# Side-chain substitutions in an antibody Fv against a DUF6572 protein

The target was a DUF6572 domain-containing protein from Gammaproteobacteria, possibly just one domain of it. The site was a mostly helical surface, with hydrophobic side chains set among acidic and amide groups.

Target sequence: MSIEQIEVIDAIGIDKETNEVVLTISDHLPWDDEHMFLLQDKLNTYLEFIESEQLNDVYPEALNRSVRINITCAYELSEFAFEFVQNVKNLGVNLTYDVLKS

Starting Fv: VH: DVQLQESGPGLVKPSQSLSLTCSVTGYSITGVYPWSWIRQFPGNKLEWMGYINSSGSTNFNPSLKSRFSITRDTSKNQFFLKLNSVTTEDTATYYCTRLRLFPIANDFWGQGTSVTVSS VL: DIQLTQTTSSLSASLGDRVTISCRASQDIYGYLNWYQQKPDGTVKLLIYYASRLESGVPSRFTASGSGRDYSLAISNLEQEDIATYFCQQYYRGPITFGGGTKLEIK

Backbone model:
């Protein structure tokens, strides 16, 4: 499962240190305009999943936990991708990313 | 359906504070989306003023930061604008809006309320 | 700040015509652009989001395209209800900014 499957939640888990439910986007793409379009569509799917109560139905352990979206990236973020992530955080979305070691 | 409606005085004297209320129905203001104020000056120029997000944190246009605040009353499903030390340059139509996140867009707007700053 | 320029401030056309409204950004905005319609009574609605995506309930005679710095809105088969002012908006980099608007009138 990856960012290219827009309608799919790639992974769900618990962060044992923060006690958060983490919804992970698997992002294997280099940063360009097409990737940013895909990322926004993918995030919309994740937000709708959180809003619609589907998360609690599919993953009952999420009940009473804060939710975080994490992007697991194959490539270091470009300046415009980093700016996007910071803007989304400012809008109140609990969003993080990490970059896989090669 | 989500609906927004602005209310408040239509006339404010220079140097006073402008206070407006946005009443929201059809969606909780504590949901995931931010809530924003936008104003339109005579001559049609639109200015984004700022938003309050689902956690209650705010972000403002730097041009207004020292004079402007947004607060909310979640029990009434309302959010508020306060603009201090107004001048005639603050004469505008004020809109409250919801900000959808992905993609980011103002998907619901109030009807707008006209505010004149005059002696 | 990112400036958006709508070089045509007023546009006059006939019923049934096709018109195109342009919006140019002061830098690349990577498709982070929306279009709004403001009716004469002051009501505003979202038409297009994400440069080219049609908002639910908006007639298919509205289309939009663009990339980089250059964006456009097209309206086909103009109807009386299309009398409005049309604004572009960027959300790539704060503060959020708007174009100056294009007022459409029907002859």
């Amino acid at each position: 499962m990856s960012i290219e499957q827009i309608e799919v939640i790639d992974a769900i888990g618990i962060d044992k240190e923060t006690n958060e439910v983490v919804l992970t986007i698997s992002d294997h793409l280099p940063w360009d305009d097409e990737h940013m379009f895909l990322l926004q569509d993918k995030l919309n799917t994740y937000l709708e999943f959180i809003e619609s109560e589907q998360l609690n139905d599919v993953y009952p352990e999420a009940l009473n936990r804060s939710v975080r979206i994490n992007i697991t990236c194959a490539y270091e973020l470009s300046e415009f991708a980093f700016e996007f992530v910071q803007n989304v955080k400012n809008l109140g979305v609990n969003l993080t990313y990490d970059v896989l070691k090669s | 359906d989500v609906q927004l409606q602005e209310s408040g005085p239509g006339l404010v004297k220079p140097s006073q504070s402008l206070s407006l209320t946005c009443s929201v129905t059809g969606y909780s203001i504590t949901g995931v989306y931010p809530w924003s104020w936008i104003r339109q000056f005579p001559g049609n120029k639109l200015e984004w003023m700022g938003y309050i997000n689902s956690s209650g944190s705010t972000n403002f246009n730097p041009s207004l930061k020292s004079r402007f605040s947004i607060t909310r009353d979640t029990s009434k499903n309302q959010f508020f604008l306060k603009l201090n030390s107004v001048t005639t340059e603050d004469t505008a139509t004020y809109y409250c809006t919801r900000l959808r996140l992905f993609p980011i867009a103002n998907d619901f707007w109030g009807q707008g309320t006209s505010v004149t700053v005059s002696s | 700040d990112i400036q958006l320029t709508q070089t045509t401030s007023s546009l006059s056309a006939s019923l049934g015509d096709r018109v195109t409204i342009s919006c140019r950004a002061s830098q690349d905005i990577y498709g982070y652009l929306n279009w709004y319609q403001q009716k004469p009574d002051g009501t505003v609605k979202l038409l297009i989001y994400y440069a080219s995506r049609l908002e639910s309930g908006v007639p298919s005679r509205f289309t939009a395209s663009g990339s980089g710095r250059d964006y456009s809105l097209a309206i086909s088969n103009l109807e009386q209800e299309d009398i409005a002012t049309y604004f572009c908006q960027q959300y790539y980099r704060g503060p959020i900014t708007f174009g100056g608007g294009t007022k459409l009138e029907i002859k």

Nothing here was measured; all structures and effects were predicted. Antibody residues carry HC (heavy chain) or LC (light chain) and are numbered sequentially along each chain. Unprefixed residues belong to the target.

In the starting design, which served as the first lead, HC CDR3 lay against Leu43, Leu47, Phe84, Val88 and Leu91, with HC CDR2 around Asn90 and HC CDR1 reaching Glu51. The LC loops covered Phe37, Phe80 and nearby polar residues.

## LC Y30W

Predicted binding for LC Y30W was on a par with the current lead, which was retained. In CDR1, LC Tyr30 had rested against Asp33 and Phe80, whereas tryptophan met only Phe80. The larger ring fitted but offered no apparent advantage.

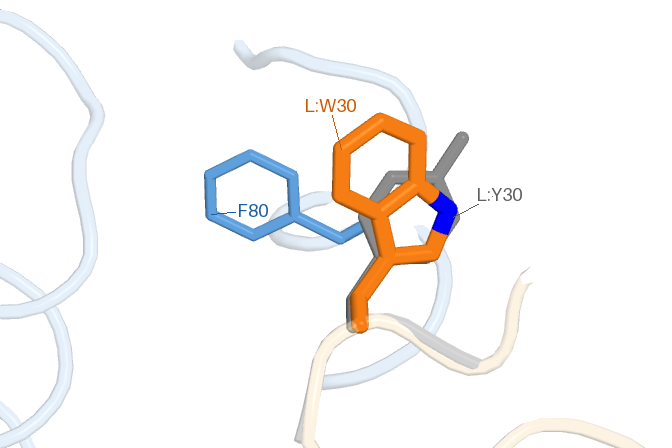
LC Y30W beside Phe80, with the old binder laid onto the new pose (old side chain gray, new one orange, target residues blue). The close-ups each come from a single predicted structure, whose polar contacts are dashed; the text counts only contacts that most of the models share.

## LC G31N

LC G31N improved predicted target engagement, and this mutant became the current lead. The CDR1 glycine had made no lasting contact, but asparagine hydrogen-bonded to Asp33. An amide is a good donor to a carboxylate, which probably explains the gain.

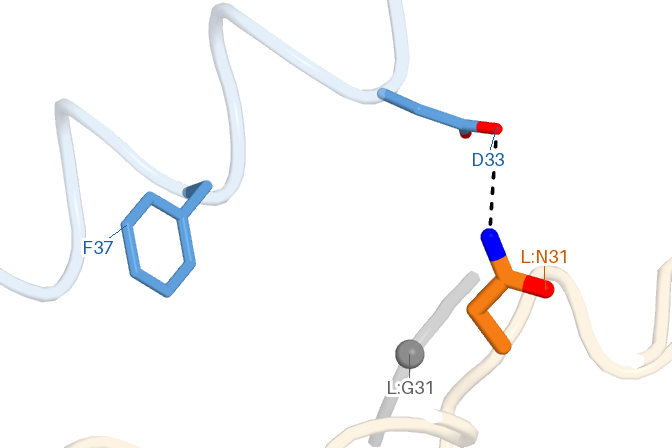
LC G31N with Asp33 and Phe37.

## HC V32G, HC N53S, LC R53K and LC Y92S

Relative to the current lead, these substitutions made the Fv a far poorer predicted binder, and they were discarded. Previously, HC Val32 had contacted Glu51, HC Asn53 had hydrogen-bonded to the Asn90 backbone, LC Arg53 had leaned on Phe37, and LC Tyr92 had engaged Phe80, Glu83 and Asn87. The mutant could not be placed reliably on the target. Shrinking several contacting side chains plausibly removed too much surface, though none could be blamed individually.

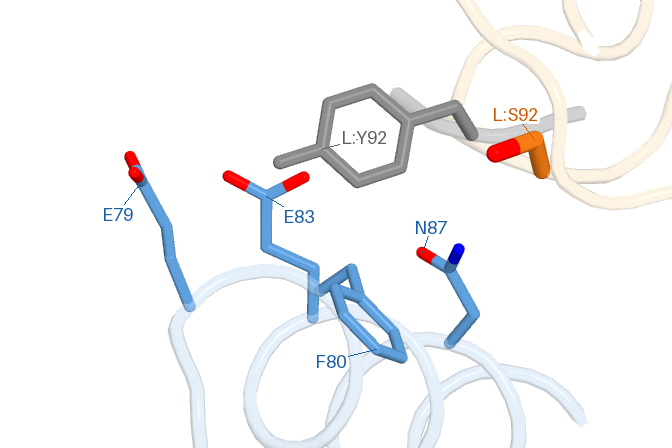
LC Y92S with Glu79, Phe80, Glu83 and Asn87.

## HC Y51K, HC F102N, LC Y30L and LC Y32K

With these substitutions, modelled binding appeared greatly diminished, so the current lead stood. HC Phe102 in CDR3 had nestled among Leu43, Leu47, Phe84 and Val88. HC Tyr51 had covered Asn90 and Leu91, while LC Tyr30 and LC Tyr32 had met Phe80 and Phe84, respectively. No trustworthy pose emerged. Trading aromatic rings for mostly polar or charged groups likely suited these greasy surfaces poorly.

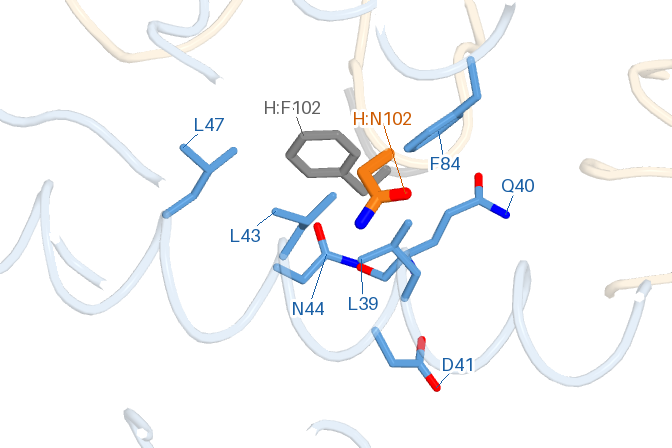
HC F102N laid onto the earlier design's pose, with target residues including Leu43, Asn44, Leu47 and Phe84.

## LC I96W

The calculations indicated that LC I96W favored complex formation, making this mutant the current lead. The CDR3 isoleucine had no persistent target contact, whereas tryptophan reached Leu91. Its larger ring presumably buried more of that hydrophobic side chain.

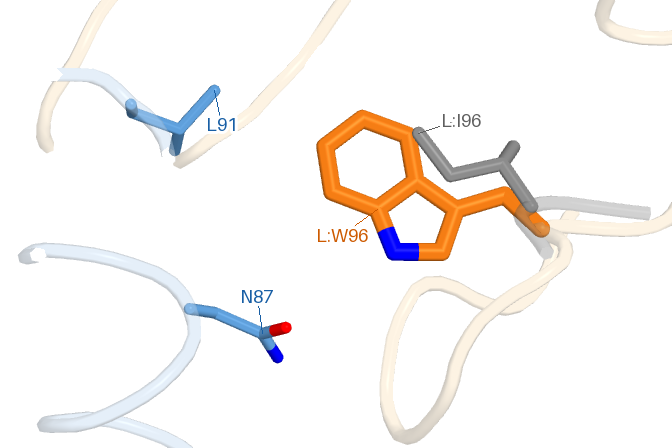
LC I96W with Asn87 and Leu91.

## HC Y51W, LC Y30F, LC R53Y and LC R93G

This combination showed a large loss in predicted binding against the current lead and was dropped. The new rings kept their predecessors' packing partners, but polar interactions disappeared. HC Trp51 lacked the hydrogen bond to the Asn90 backbone, LC Tyr53 lacked the salt bridge to Asp41, and LC Gly93 gave up those to Glu79 and Glu83. The LC Tyr92 backbone also released Asn87. Removing two arginines from beside acidic residues was a plausible, though unisolated, cause.

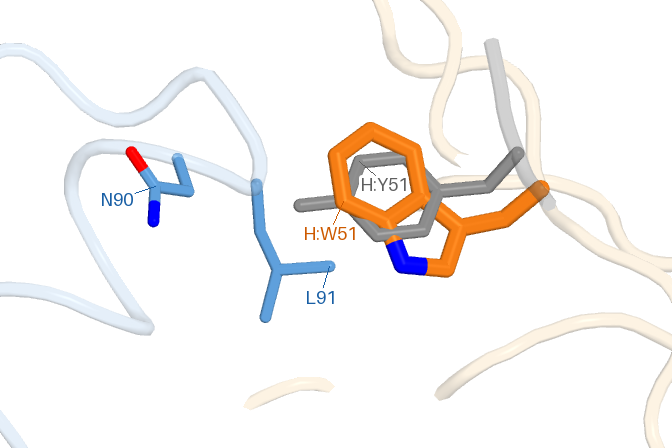
HC Y51W with Asn90 and Leu91.

## HC Y51L, LC Y30F, LC Y50G and LC S52Y

Predicted engagement with this set was comparable to the current lead, which stayed in place. HC Leu51 only grazed Leu91, and both hydrogen bonds from HC CDR2 to the Asn90 backbone were lost. LC Gly50 largely vacated Phe37, but the new LC Tyr52 covered it instead. LC Phe30 kept Phe80 and added Glu79, while LC Arg53 gained a salt bridge to Glu34. Gains and losses may have cancelled.

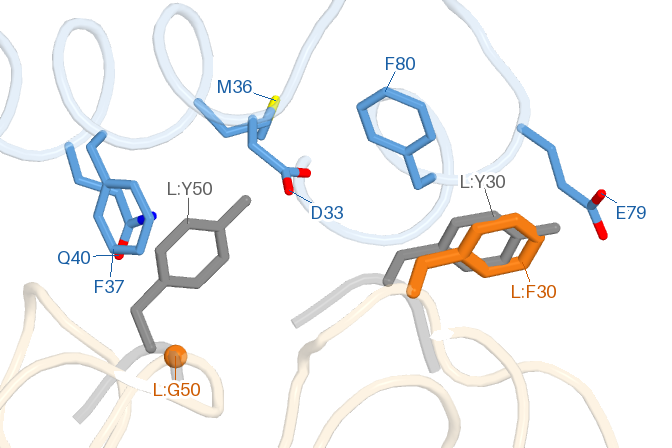
LC Y30F and LC Y50G with target residues including Phe37, Gln40, Glu79 and Phe80.

## HC N53R

HC N53R made the Fv a poorer predicted binder than the current lead and was not kept. Like asparagine, arginine hydrogen-bonded to the Asn90 backbone and lay against Leu91 and Gly92. Nearby, HC Tyr51 stopped packing against Asn90, while HC CDR3 gained contacts with Asn87 and Val93. These shifts did not clearly explain the loss.

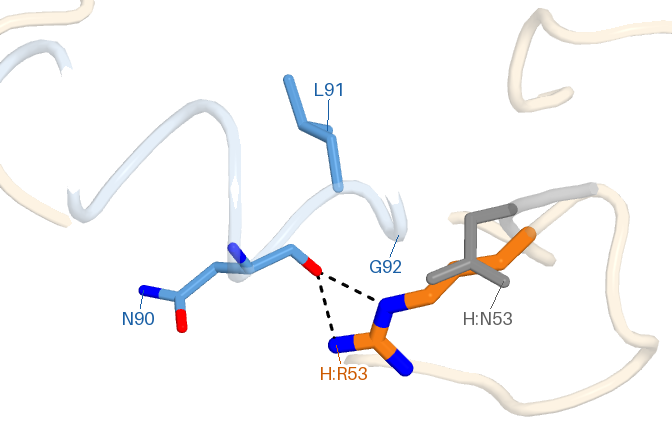
HC N53R with Asn90, Leu91 and Gly92.

## HC N53F, HC N59L, LC Y30D and LC Y92S

In the presence of these substitutions, computed binding appeared sharply reduced, and the current lead was unchanged. With no dependable pose, only the old contacts offered clues. Phenylalanine could not supply the side-chain hydrogen bond of HC Asn53, and the LC changes removed two rings from Phe80, adding negative charge near an acidic surface. HC Asn59 had only brushed Asn90.

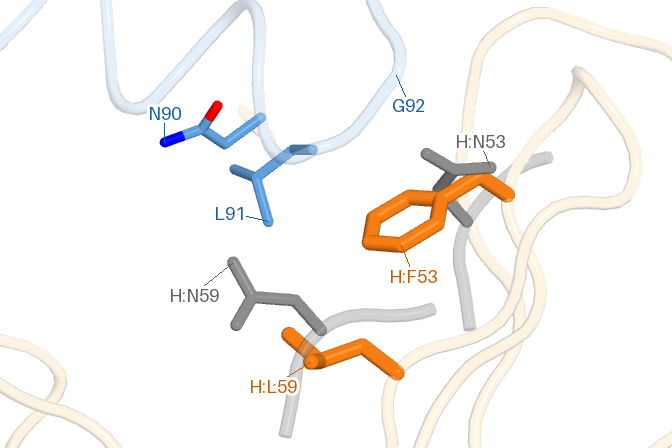
HC N53F and HC N59L with Asn90, Leu91 and Gly92.

## HC Y27D, HC Y51H, LC Y32R and LC Y50W

According to the calculations, this set disfavored complex formation relative to the current lead, so it was set aside. HC Asp27 lost the tyrosine's hydrogen bond to Glu51, a group it would tend to repel. LC Arg32 made only glancing contacts where tyrosine had sat against Phe80 and Phe84. HC His51 kept the bond to the Asn90 backbone, but HC Asn53 lost its own. LC Trp50 added Gln40 alongside Phe37, apparently too little to compensate.

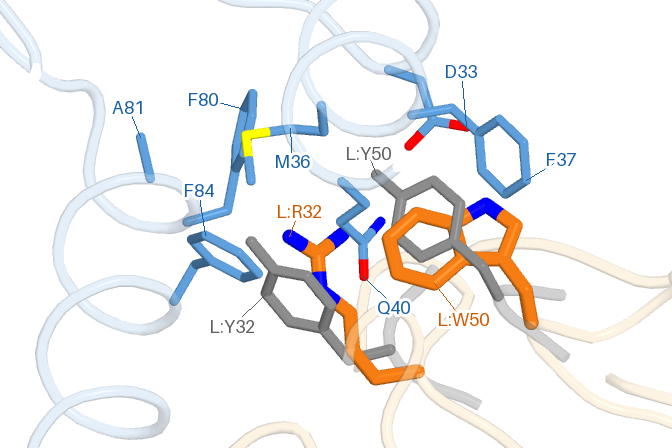
LC Y32R and LC Y50W with target residues including Met36, Phe37, Gln40, Phe80 and Phe84.

## LC Y30M

For LC Y30M, predicted binding fell far below the current lead, which was kept. Methionine still touched Phe80, but the damage showed up in LC CDR3. The backbones of LC Tyr91 and LC Tyr92 lost their hydrogen bonds to Asn87, and LC Arg93 stopped packing against Glu83. Since tryptophan had been tolerated here, as had phenylalanine in one combination, a rigid ring may help position the neighboring loop.

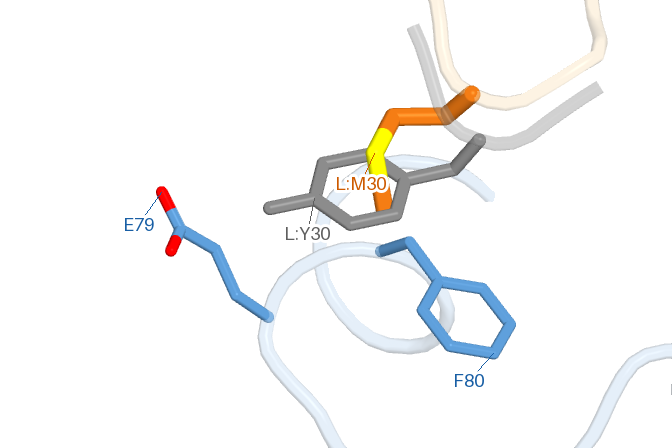
LC Y30M with Glu79 and Phe80.

## HC S55Q, HC L101V, HC F102L and LC Y32F

Together these substitutions improved predicted engagement, and all were carried forward as the current lead. HC Gln55 hydrogen-bonded to the Gly92 backbone, where serine had made no stable contact. HC Val101 kept Leu91 but gave up Leu47. HC Leu102 retained packing with Leu43, Asn44, Leu47 and Phe84, though not Gln40, Val88 or the backbone bond to Asn44. LC Phe32, lacking the hydroxyl, left Phe80 and sat against Met36 and Phe84.

Elsewhere, HC Leu99 gained contact with Leu91 as LC Trp96 lost it, and HC Tyr51 lost its bond to Asn90. The new glutamine bond and repacking may both have helped, but their contributions were not separated.

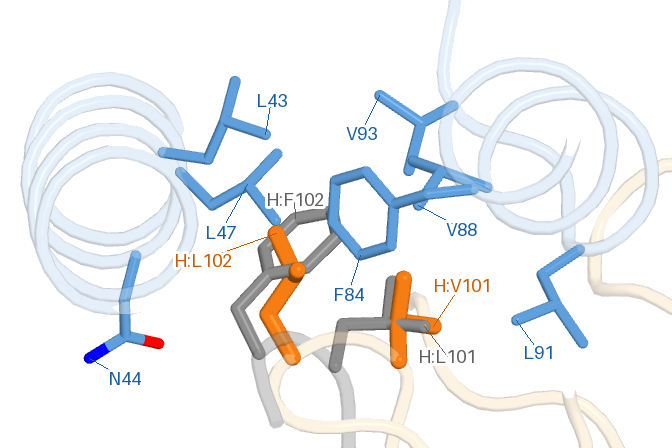
HC F102L and HC L101V with target residues including Leu43, Leu47, Phe84 and Leu91.

## HC S57G

HC S57G gave a predicted binder equivalent to the current lead and was not adopted. Neither residue at this CDR2 position held a target contact, so there was seemingly little to lose.

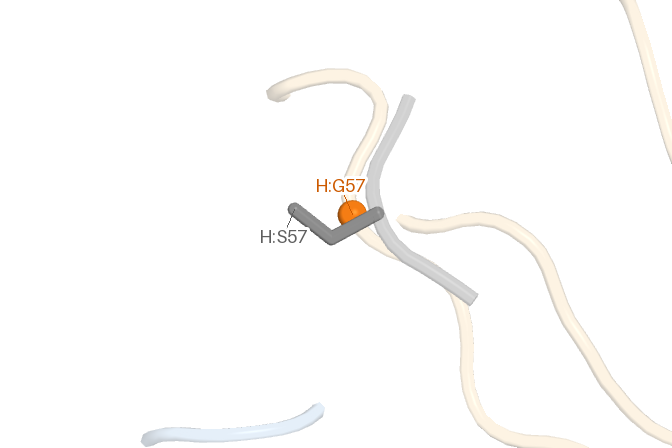
HC S57G, with no target residue near enough to draw.

## HC N59D

With HC N59D, modelled binding appeared essentially unaffected, and the current lead remained. Aspartate lost the asparagine's marginal contact with Asn90, suggesting that it had contributed little.

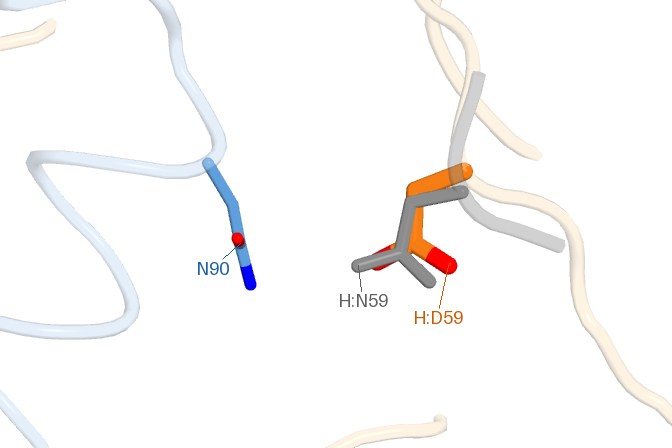
HC N59D with Asn90.

## HC A105G

The calculations found HC A105G roughly neutral toward complex formation, leaving the current lead in place. Although in CDR3, neither alanine nor glycine engaged the target consistently, so the methyl group seemed dispensable.

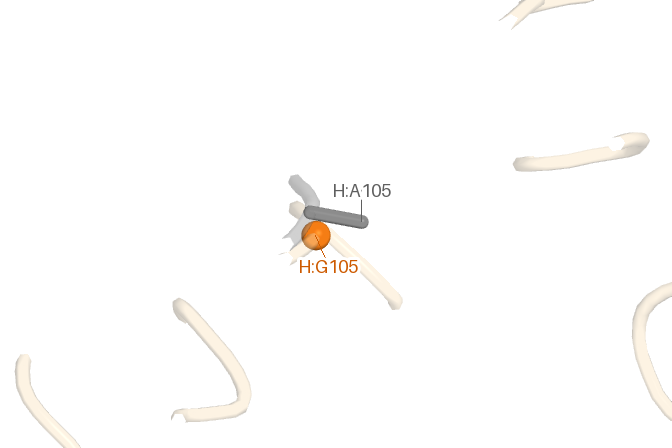
HC A105G, with no target residue close enough to show.

## HC G31S, HC N53S, HC Q55S and LC F32Y

This mutant showed a large predicted loss in binding against the current lead and was rejected. HC Ser31 gained a hydrogen bond to Glu51, while LC Tyr32 and HC Tyr51 regained theirs to the Phe80 and Asn90 backbones. However, HC Ser53 only skimmed Asn90, Leu91 and Gly92, and HC Ser55 lost Gly92. The serines were probably too short to replace the amides, although the combination left that unproven.

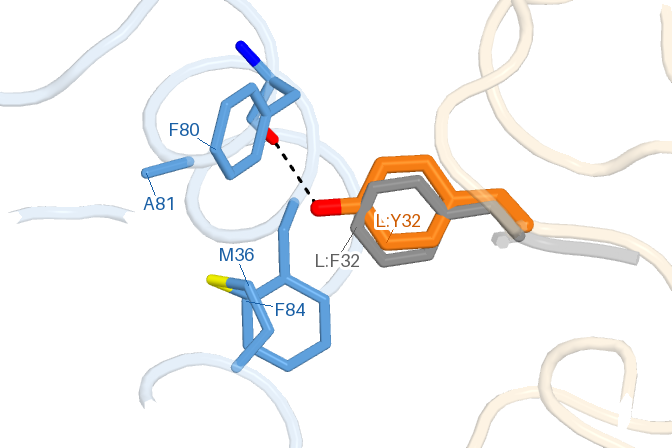
LC F32Y with Met36, Phe80, Ala81 and Phe84.

## The best design

The best design combined LC G31N, LC Y32F, LC I96W, HC S55Q, HC L101V and HC F102L. It was predicted to bind far better than the starting Fv, with a confidently modelled interface.

Final Fv: VH: DVQLQESGPGLVKPSQSLSLTCSVTGYSITGVYPWSWIRQFPGNKLEWMGYINSQGSTNFNPSLKSRFSITRDTSKNQFFLKLNSVTTEDTATYYCTRLRVLPIANDFWGQGTSVTVSS VL: DIQLTQTTSSLSASLGDRVTISCRASQDIYNFLNWYQQKPDGTVKLLIYYASRLESGVPSRFTASGSGRDYSLAISNLEQEDIATYFCQQYYRGPWTFGGGTKLEIK

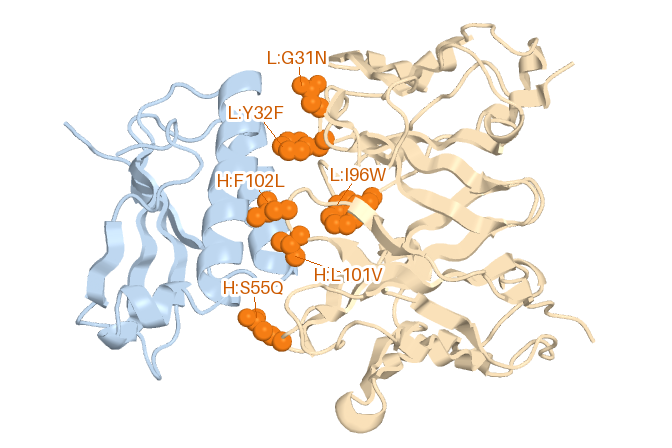
The final complex, with the target pale blue, the Fv pale orange and side chains that differ from the start as orange spheres.

## What this target wants

The predictions favored a hydrophobic center, with HC Leu102 against Leu43, Leu47 and Phe84, LC Phe32 against Met36 and Phe84, and HC CDR3 aliphatics around Leu91. Tryptophan helped at LC 96, although its Leu91 contact did not persist. Phe80 was best served by rings at LC 30 and LC 92, and Phe37 by a nearby LC CDR2 aromatic.

Around that center, the models favored amides: LC Asn31 for Asp33, and HC Asn53 and HC Gln55 for the Asn90 and Gly92 backbones. The best design also kept LC Arg53 at Asp41, LC Arg93 at Glu79 and Glu83, and the LC CDR3 backbone bonds to Asn87.

The clearest things to avoid were methionine at LC 30 and arginine at HC 53. On the weaker evidence of combined substitutions, the predictions also argued against polar groups in the hydrophobic center, shortening the HC CDR2 amides and removing both LC arginines.